A tyrosine on a loop, just beyond a largely hydrophobic strand, is the most distinctive residue of this site on the Rickettsia 50S ribosomal protein L21. The binder was a nanobody, numbered here sequentially along its chain. All structures and changes in binding came from computation, with nothing measured.

Target sequence: MFAVVKCGSKDYKVSAGDVIDVEKLDRTVGSVIKLDQVLLRSSGKKLEIGYPAVKGLVVEASIVEHFKDRKILVFKKKRRKNYRRKNGHRQNLTKIKIIKI

Starting nanobody: QVQLVESGGGLVQAGGSLRLSCAASGRTDSIAAIGWFRQAPGKEREIVGAIVEIFDIPYYADSVRGRVTISRDYAQNTVYLQMNSLKPEDTAVYYCAALRPRGGTLYVEVGGMDYWGQGTQVTVSS

Here is the predicted structure of the unmutated complex.
């Protein structure tokens, strides 16, 4: 059993118990949220498709943590190789755990 | 109007493989999903799997999970059902069916489909 949910600008295929990283949500760690843009939900016997969303369905998730994406590390100056000096670019992300589909 | 034609059915030994085709014609720009269904003798028609146009994500019923693959050829307006590790229980008439896009919730299930093909027989001998 899985669902496809839109969260922010992206779609995610999820099942209960999944832990996924989404675009930052302005919600406190430990709170339960409802993702109501359920685009698709499947069971073993049928498939529900939303145009634009499956009505009356929400996916429940809990906020696990807020963090920045893994830092792209500073490169070293080398005579042998052309490289660019870079400070890491990091996206603000929220880790959520899917509770219920 | 959409017309659907299944092909590729036949007799196959248990453990074998078969690829079914569903060729769509007509107003194919108005399809939201294509589903594969089957009906064994004396049983209700049931979903095998589906593919949803806007996600290009295949769905498979639990009864066939791991043994079937749905793929698509957009140039030919054809959806394929590849079936592997066939069992005598897979003997059925296989149908493809299509859903038109419309607002609200669409159900890929026997009662929810807008267009049906004529079916193709698959027989799996033991």
């Amino acid at each position: 059993m899985f669902a496809v949910v839109k969260c922010g600008s992206k779609d995610y295929k999820v099942s209960a118990g999944d832990v996924i990283d989404v675009e930052k949500l302005d919600r406190t760690v430990g709170s339960v949220i409802k993702l109501d843009q359920v685009l698709l939900r499947s069971s073993g016997k049928k498939l529900e498709i939303g145009y634009p969303a499956v009505k009356g369905l929400v996916v429940e998730a809990s906020i696990v943590e807020h963090f920045k994406d893994r830092k792209i590390l500073v490169f070293k100056k080398k005579r042998r190789k052309n490289y660019r000096r870079k400070n890491g670019h990091r996206q603000n992300l929220t880790k959520i755990k899917i509770i219920k589909i | 109007q959409v017309q659907l034609v299944e092909s590729g059915g036949g007799l196959v030994q248990a453990g074998g493989s078969l690829r079914l085709s569903c060729a769509a014609s007509g107003r194919t720009d108005s399809i939201a999903a294509i589903g594969w269904f089957r009906q064994a003798p004396g049983k209700e028609r049931e979903i095998v799997g589906a593919i949803v146009e806007i996600f290009d994500i295949p769905y498979y019923a639990d009864s066939v999970r791991g043994r079937v693959t749905i793929s698509r050829d957009y140039a030919q307006n054809t959806v394929y059902l590849q079936m592997n590790s066939l069992k005598p229980e897979d003997t059925a008439v296989y149908y493809c069916a299509a859903l038109r896009p419309r607002g609200g919730t669409l159900y890929v299930e026997v009662g929810g489909m807008d267009y049906w093909g004529q079916g193709t027989q698959v027989t799996v001998s033991s």

That tyrosine, the target's Y51, was flanked by the binder's A32, P101 and L106. In CDR3, G104, L106 and V108 formed backbone hydrogen bonds with the target's Y51, I49 and L47, respectively. From CDR2, V52 and F55 met a hydrophobic patch around the target's L40, while Y59 lay along the target's S42 and the loop after it. Each design was compared with the parent sequence, meaning the best one up to that point.

## Design 1: position 109

E109G, in CDR3, was expected to reduce affinity. The glutamate had only grazed the target's K46, yet the glycine variant could not be placed reliably. Lost charge attraction or a looser loop may have been responsible.

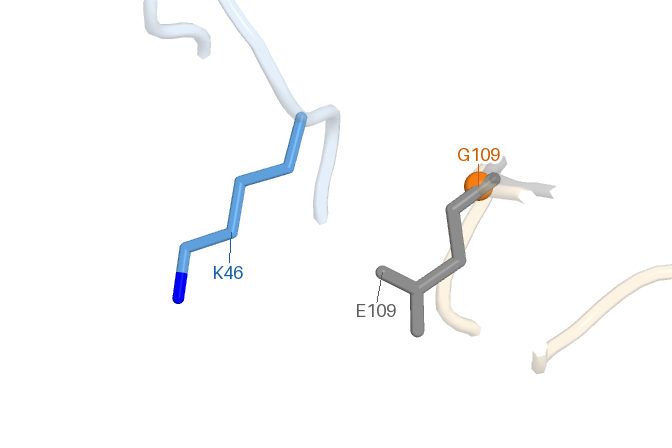
E109G beside the target's K46, with the old side chain in gray, the new one in orange and target residues in blue. Throughout, dashed lines are the polar contacts of just the one model drawn; some don't hold up in repeat predictions, and the text doesn't count them.

## Design 2: positions 103 and 107

G103H/Y107T left predicted affinity about the same, and the parent sequence stayed. In CDR3, H103 lost the glycine's faint contact with the target's Y51, and T107 met the target's K46 where the tyrosine had met E48. The binder's T105 took up contact with E48, perhaps compensating.

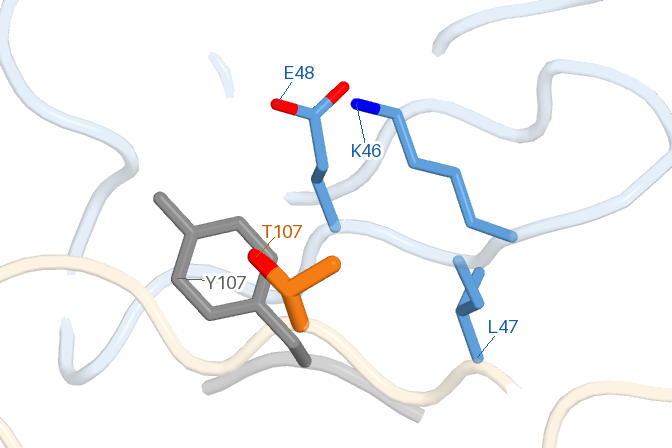
Y107T with the target's K46, L47 and E48.

## Design 3: position 55

No real change in affinity was expected from F55V, which was not kept. The smaller CDR2 side chain still reached the target's V4 and L40, though not L39, suggesting that this patch did not require an aromatic ring.

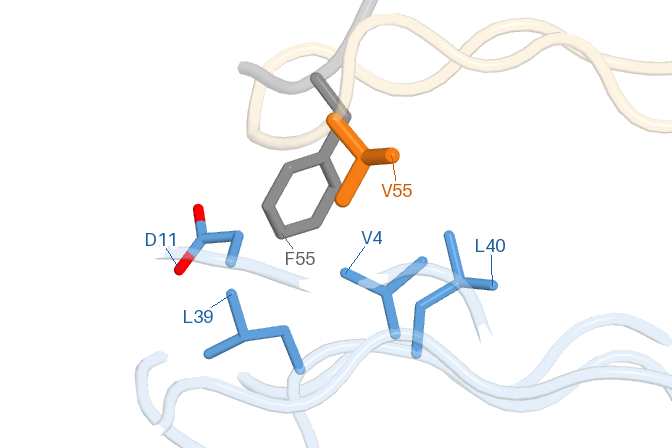
F55V with the target's V4, D11, L39 and L40.

## Design 4: position 101

P101I was expected to enhance affinity and became the parent sequence. Both proline and isoleucine rested against the target's Y51, so the CDR3 residue had no new partner. The branched side chain may have fitted the ring better, or removing proline may have let the loop settle.

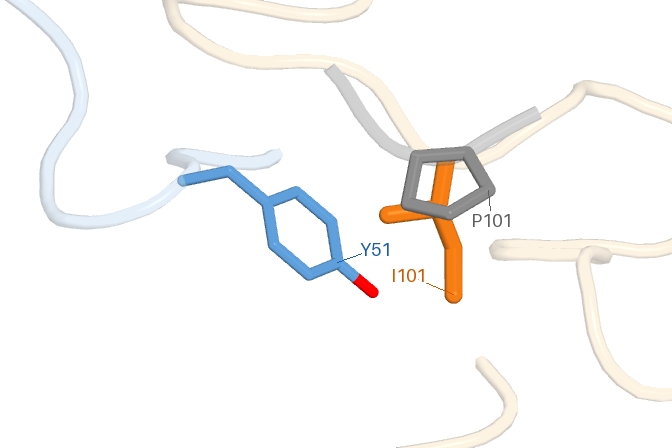
P101I beside the target's Y51.

## Design 5: positions 55 and 59

Predicted affinity fell with F55V/Y59D, both in CDR2. V55 retained the phenylalanine's partners. Y59 had lain against the target's S42, S43 and L47 and hydrogen-bonded to the backbone from S43 to K46, whereas the short, charged aspartate touched F2 and bonded to S42. Since F55V alone had been neutral in the earlier parent sequence, Y59D was the likelier cause.

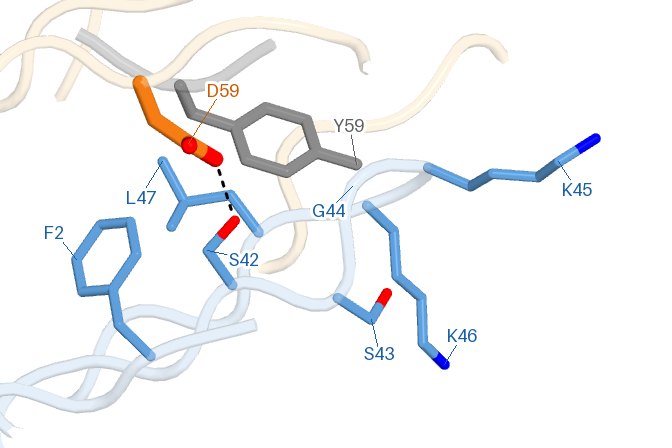
Y59D with the target's F2 and residues S42 to L47.

## Design 6: positions 106 and 108

L106Y/V108Y was expected to reduce affinity sharply. Both CDR3 residues kept their backbone bonds, but the side chain at 106 moved from the target's Y51 to I49, and that at 108 lost I49 while retaining L47. The binder's A32 also left Y51. The rings may have been too bulky along this strand, although their effects were not separated.

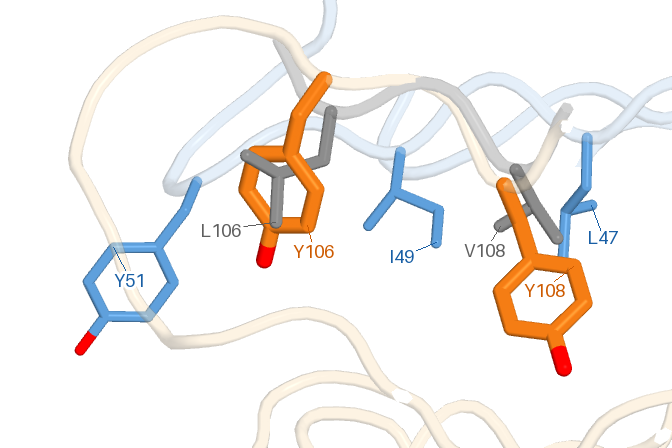
L106Y/V108Y with the target's L47, I49 and Y51.

## Design 7: positions 32 and 54

A large drop in affinity was predicted for A32Y/I54F. In CDR1, alanine had touched only the target's Y51, while tyrosine also reached I49 and G50 and bonded to the G50 backbone. In CDR2, F54 skimmed Y51 much as isoleucine had. However, the binder's L106 shifted from Y51 to I49, so the added contacts may have displaced a better arrangement.

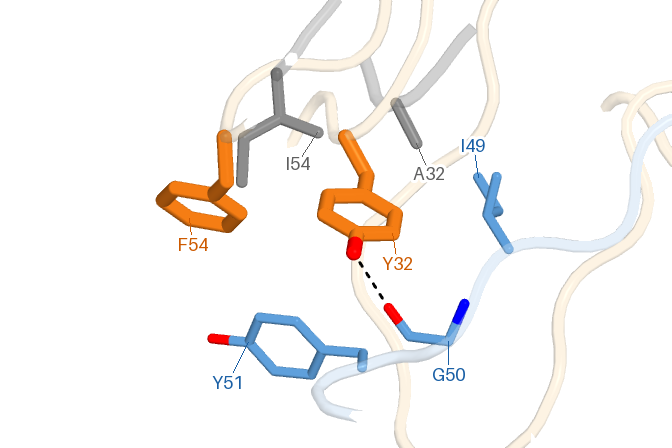
A32Y/I54F with the target's I49, G50 and Y51.

## Design 8: positions 52 and 57

V52W/I57V, in CDR2, was expected to reduce affinity greatly. V52 had sat against the target's L47 and I49, and I57 against F2, but the variant had no dependable binding position. Crowding by tryptophan was a plausible cause, though I57V may have contributed.

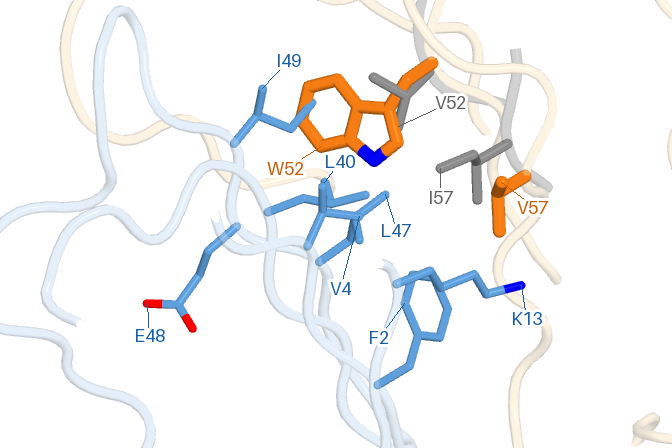
V52W/I57V laid onto the parent sequence's pose, with target residues including F2, L40, L47 and I49.

## Design 9: position 103

With G103R, affinity was expected to improve, and the mutation joined P101I in the parent sequence. Like glycine, the arginine only brushed the target's Y51, so the contacts did not explain the gain. Replacing glycine may have steadied CDR3, although histidine had brought no gain when paired with Y107T.

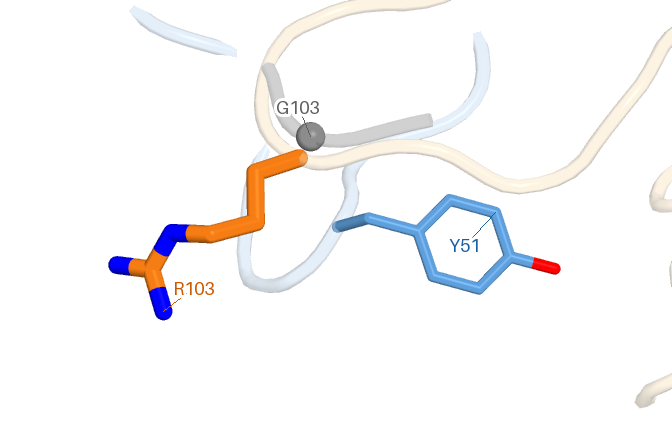
G103R near the target's Y51.

## Design 10: position 59

Y59M made little difference to predicted affinity and was not adopted. Methionine lay against the target's S42, K45 and K46 without any of the tyrosine's hydrogen bonds to that loop. Those bonds therefore seemed dispensable when a long, uncharged side chain still covered the surface.

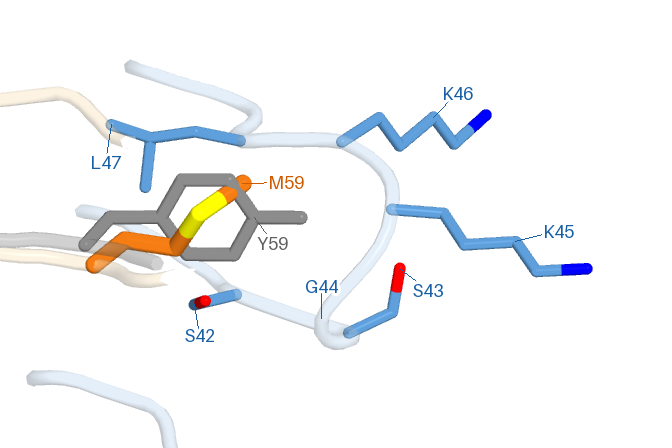
Y59M with the target's residues S42 to L47.

## Design 11: position 106

L106W was expected to reduce affinity severely. Tryptophan kept the backbone bond to the target's I49 and the contact with Y51, and added side-chain contact with I49. Elsewhere, the binder's Y59 and framework residue D62 lost hydrogen bonds to the target's K45 and G44, respectively. The large ring may have pushed the nanobody out of alignment.

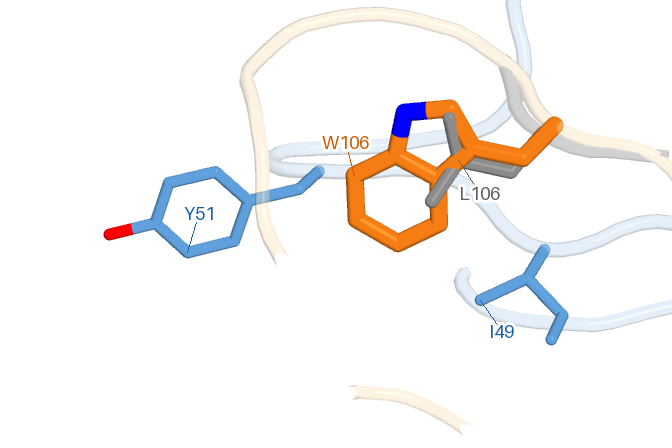
L106W with the target's I49 and Y51.

## Design 12: position 106

For L106G, the prediction was reduced affinity. The backbone bond to the target's I49 survived, but no side chain remained to meet Y51, and the binder's D62 came away from the target's G44. Backbone pairing alone was apparently insufficient here.

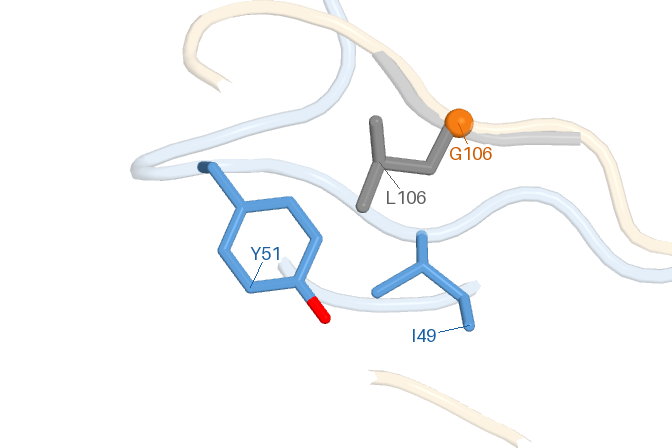
L106G with the target's I49 and Y51.

## Design 13: position 105

T105F brought a steep fall in expected affinity. This CDR3 threonine had hydrogen-bonded to the backbone of the target's K55, and with phenylalanine the complex could not be modelled with confidence. The ring has no hydroxyl for such a bond and may also have been too large.

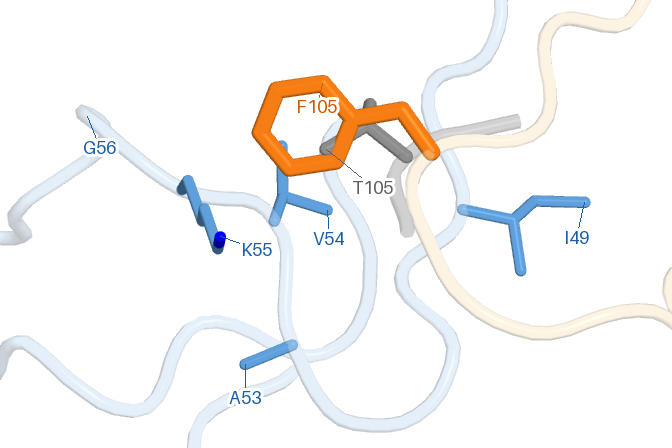
T105F with the target's I49 and residues A53 to G56.

## Design 14: positions 50 and 102

A50L/R102P was expected to reduce affinity by a wide margin. A50 in CDR2 had lightly touched the target's L47, and R102 in CDR3 had been just as marginal at Y51, yet the variant found no convincing orientation. Leucine may have crowded the interface, or proline may have distorted the loop.

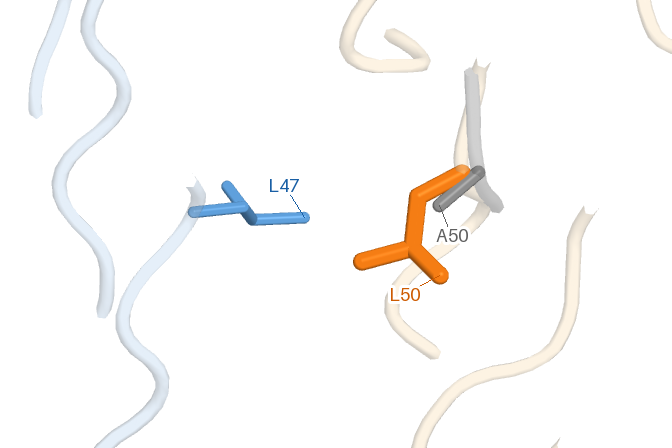
A50L laid onto the parent sequence's pose, beside the target's L47.

## Design 15: position 55

Affinity was expected to hold roughly steady with F55L, so the parent sequence stood. Leucine kept the target's L40 but gave up V4 and L39, while the binder's E109 gained contact with the target's K46. As with valine, a smaller hydrophobic residue seemed adequate.

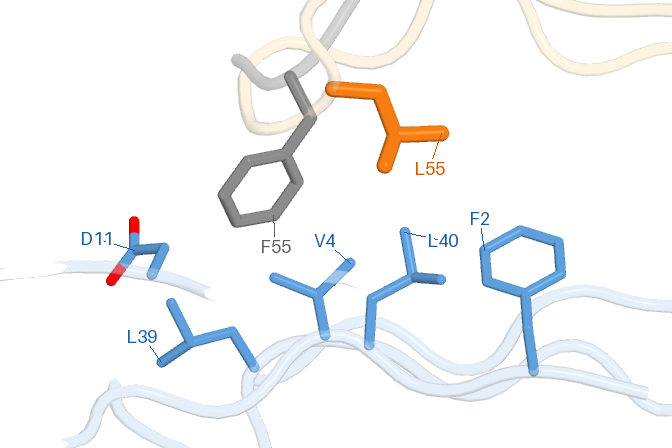
F55L with the target's F2, V4, D11, L39 and L40.

## Design 16: position 106

L106I was expected to reduce affinity. Isoleucine preserved the backbone bond to the target's I49 and touched both I49 and Y51, but the binder's D62 lost its hold on the target's G44. Since larger, smaller and equally sized replacements had all fared worse, leucine's particular shape probably mattered.

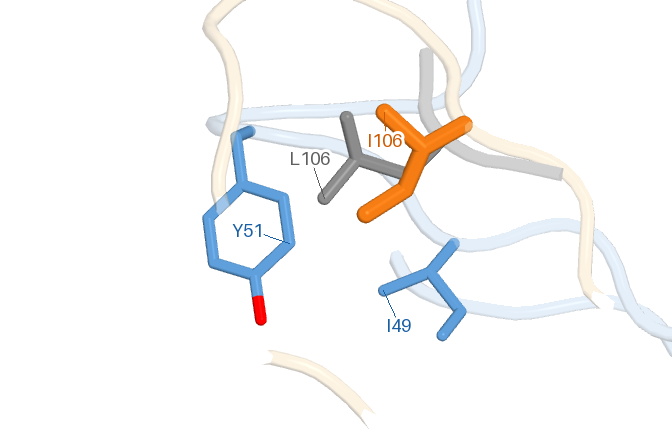
L106I with the target's I49 and Y51.

## Design 17: positions 53 and 54

E53L/I54R, in CDR2, was expected to enhance affinity, and both mutations entered the parent sequence. Position 53 had no consistent target partner before or after. I54 had rested on the target's Y51, whereas arginine made only glancing contacts with D11, L39, G50 and Y51. Losing a negative charge and gaining a positive one near D11 may have helped, but neither mutation was tested alone.

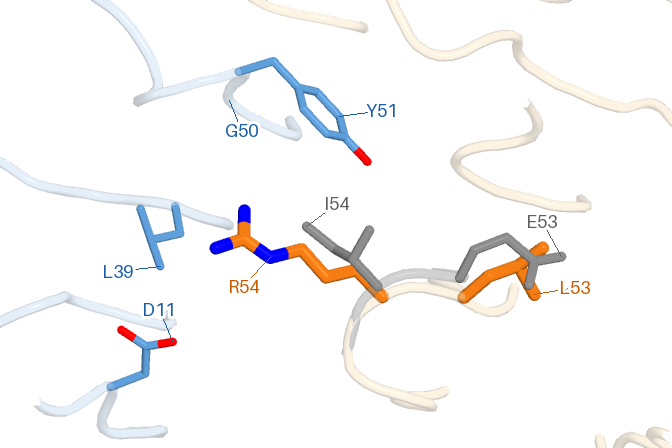
E53L/I54R with the target's D11, L39, G50 and Y51.

## Design 18: position 110

V110P left expected affinity essentially unchanged and was not carried forward. Neither valine nor proline at this CDR3 position engaged the target consistently. A new contact between the binder's I57 and the target's K13 brought no evident benefit.

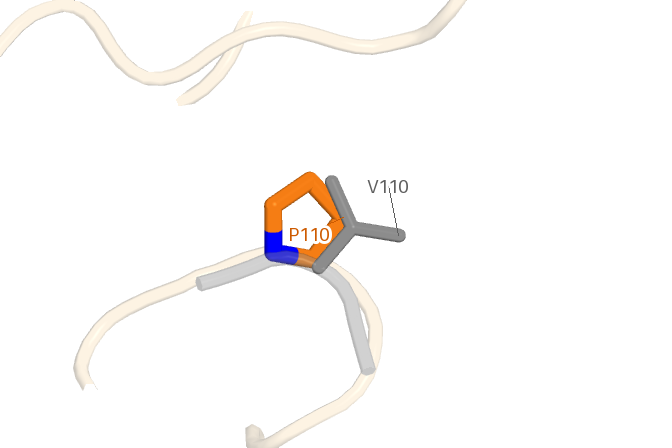
V110P, with no target residue close enough to be drawn.

## The resulting nanobody

Design 17 was the best overall, carrying E53L/I54R/P101I/G103R. Its predicted affinity was far higher than that of the starting nanobody, with moderate confidence in the modelled interface.

Final sequence: QVQLVESGGGLVQAGGSLRLSCAASGRTDSIAAIGWFRQAPGKEREIVGAIVLRFDIPYYADSVRGRVTISRDYAQNTVYLQMNSLKPEDTAVYYCAALRIRRGTLYVEVGGMDYWGQGTQVTVSS

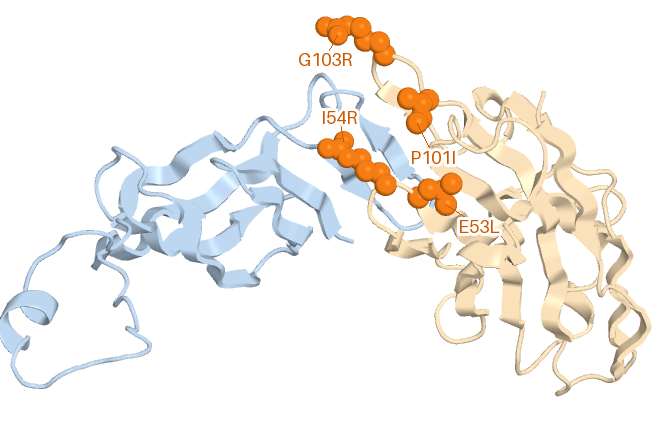
The final complex, with the target in pale blue, the binder in pale orange and side chains that differ from the start as orange spheres.

## What the predictions favored

The predictions favored a CDR3 that paired through the backbone of G104, L106 and V108 with the target's L47, I49 and Y51, with aliphatic side chains around the Y51 ring. Leucine was preferred at binder position 106 and isoleucine over proline at 101. Small A32 and V108 were worth retaining, as were T105, bonded to the target's K55 backbone, and E109. Arginine at 103 was favored for unclear reasons.

In CDR2, the binder's V52, F55 and I57 covered the hydrophobic surface formed by the target's F2, V4, L39, L40, L47 and I49. Position 55 accepted phenylalanine, valine or leucine. Position 59 suited a large, uncharged residue, tyrosine or methionine, and probably not aspartate. L53 and R54 were favored as a pair.

The main thing to avoid was added bulk near the target's L47 to Y51 stretch. Aromatic residues at binder positions 105 and 106 sharply lowered predicted affinity, as did paired mutations placing them at 32 and 54, at 52 or at 108. A50L/R102P was similarly disfavored. Extra contacts did not by themselves improve the prediction, and preserving the existing fit along the strand appeared to matter more.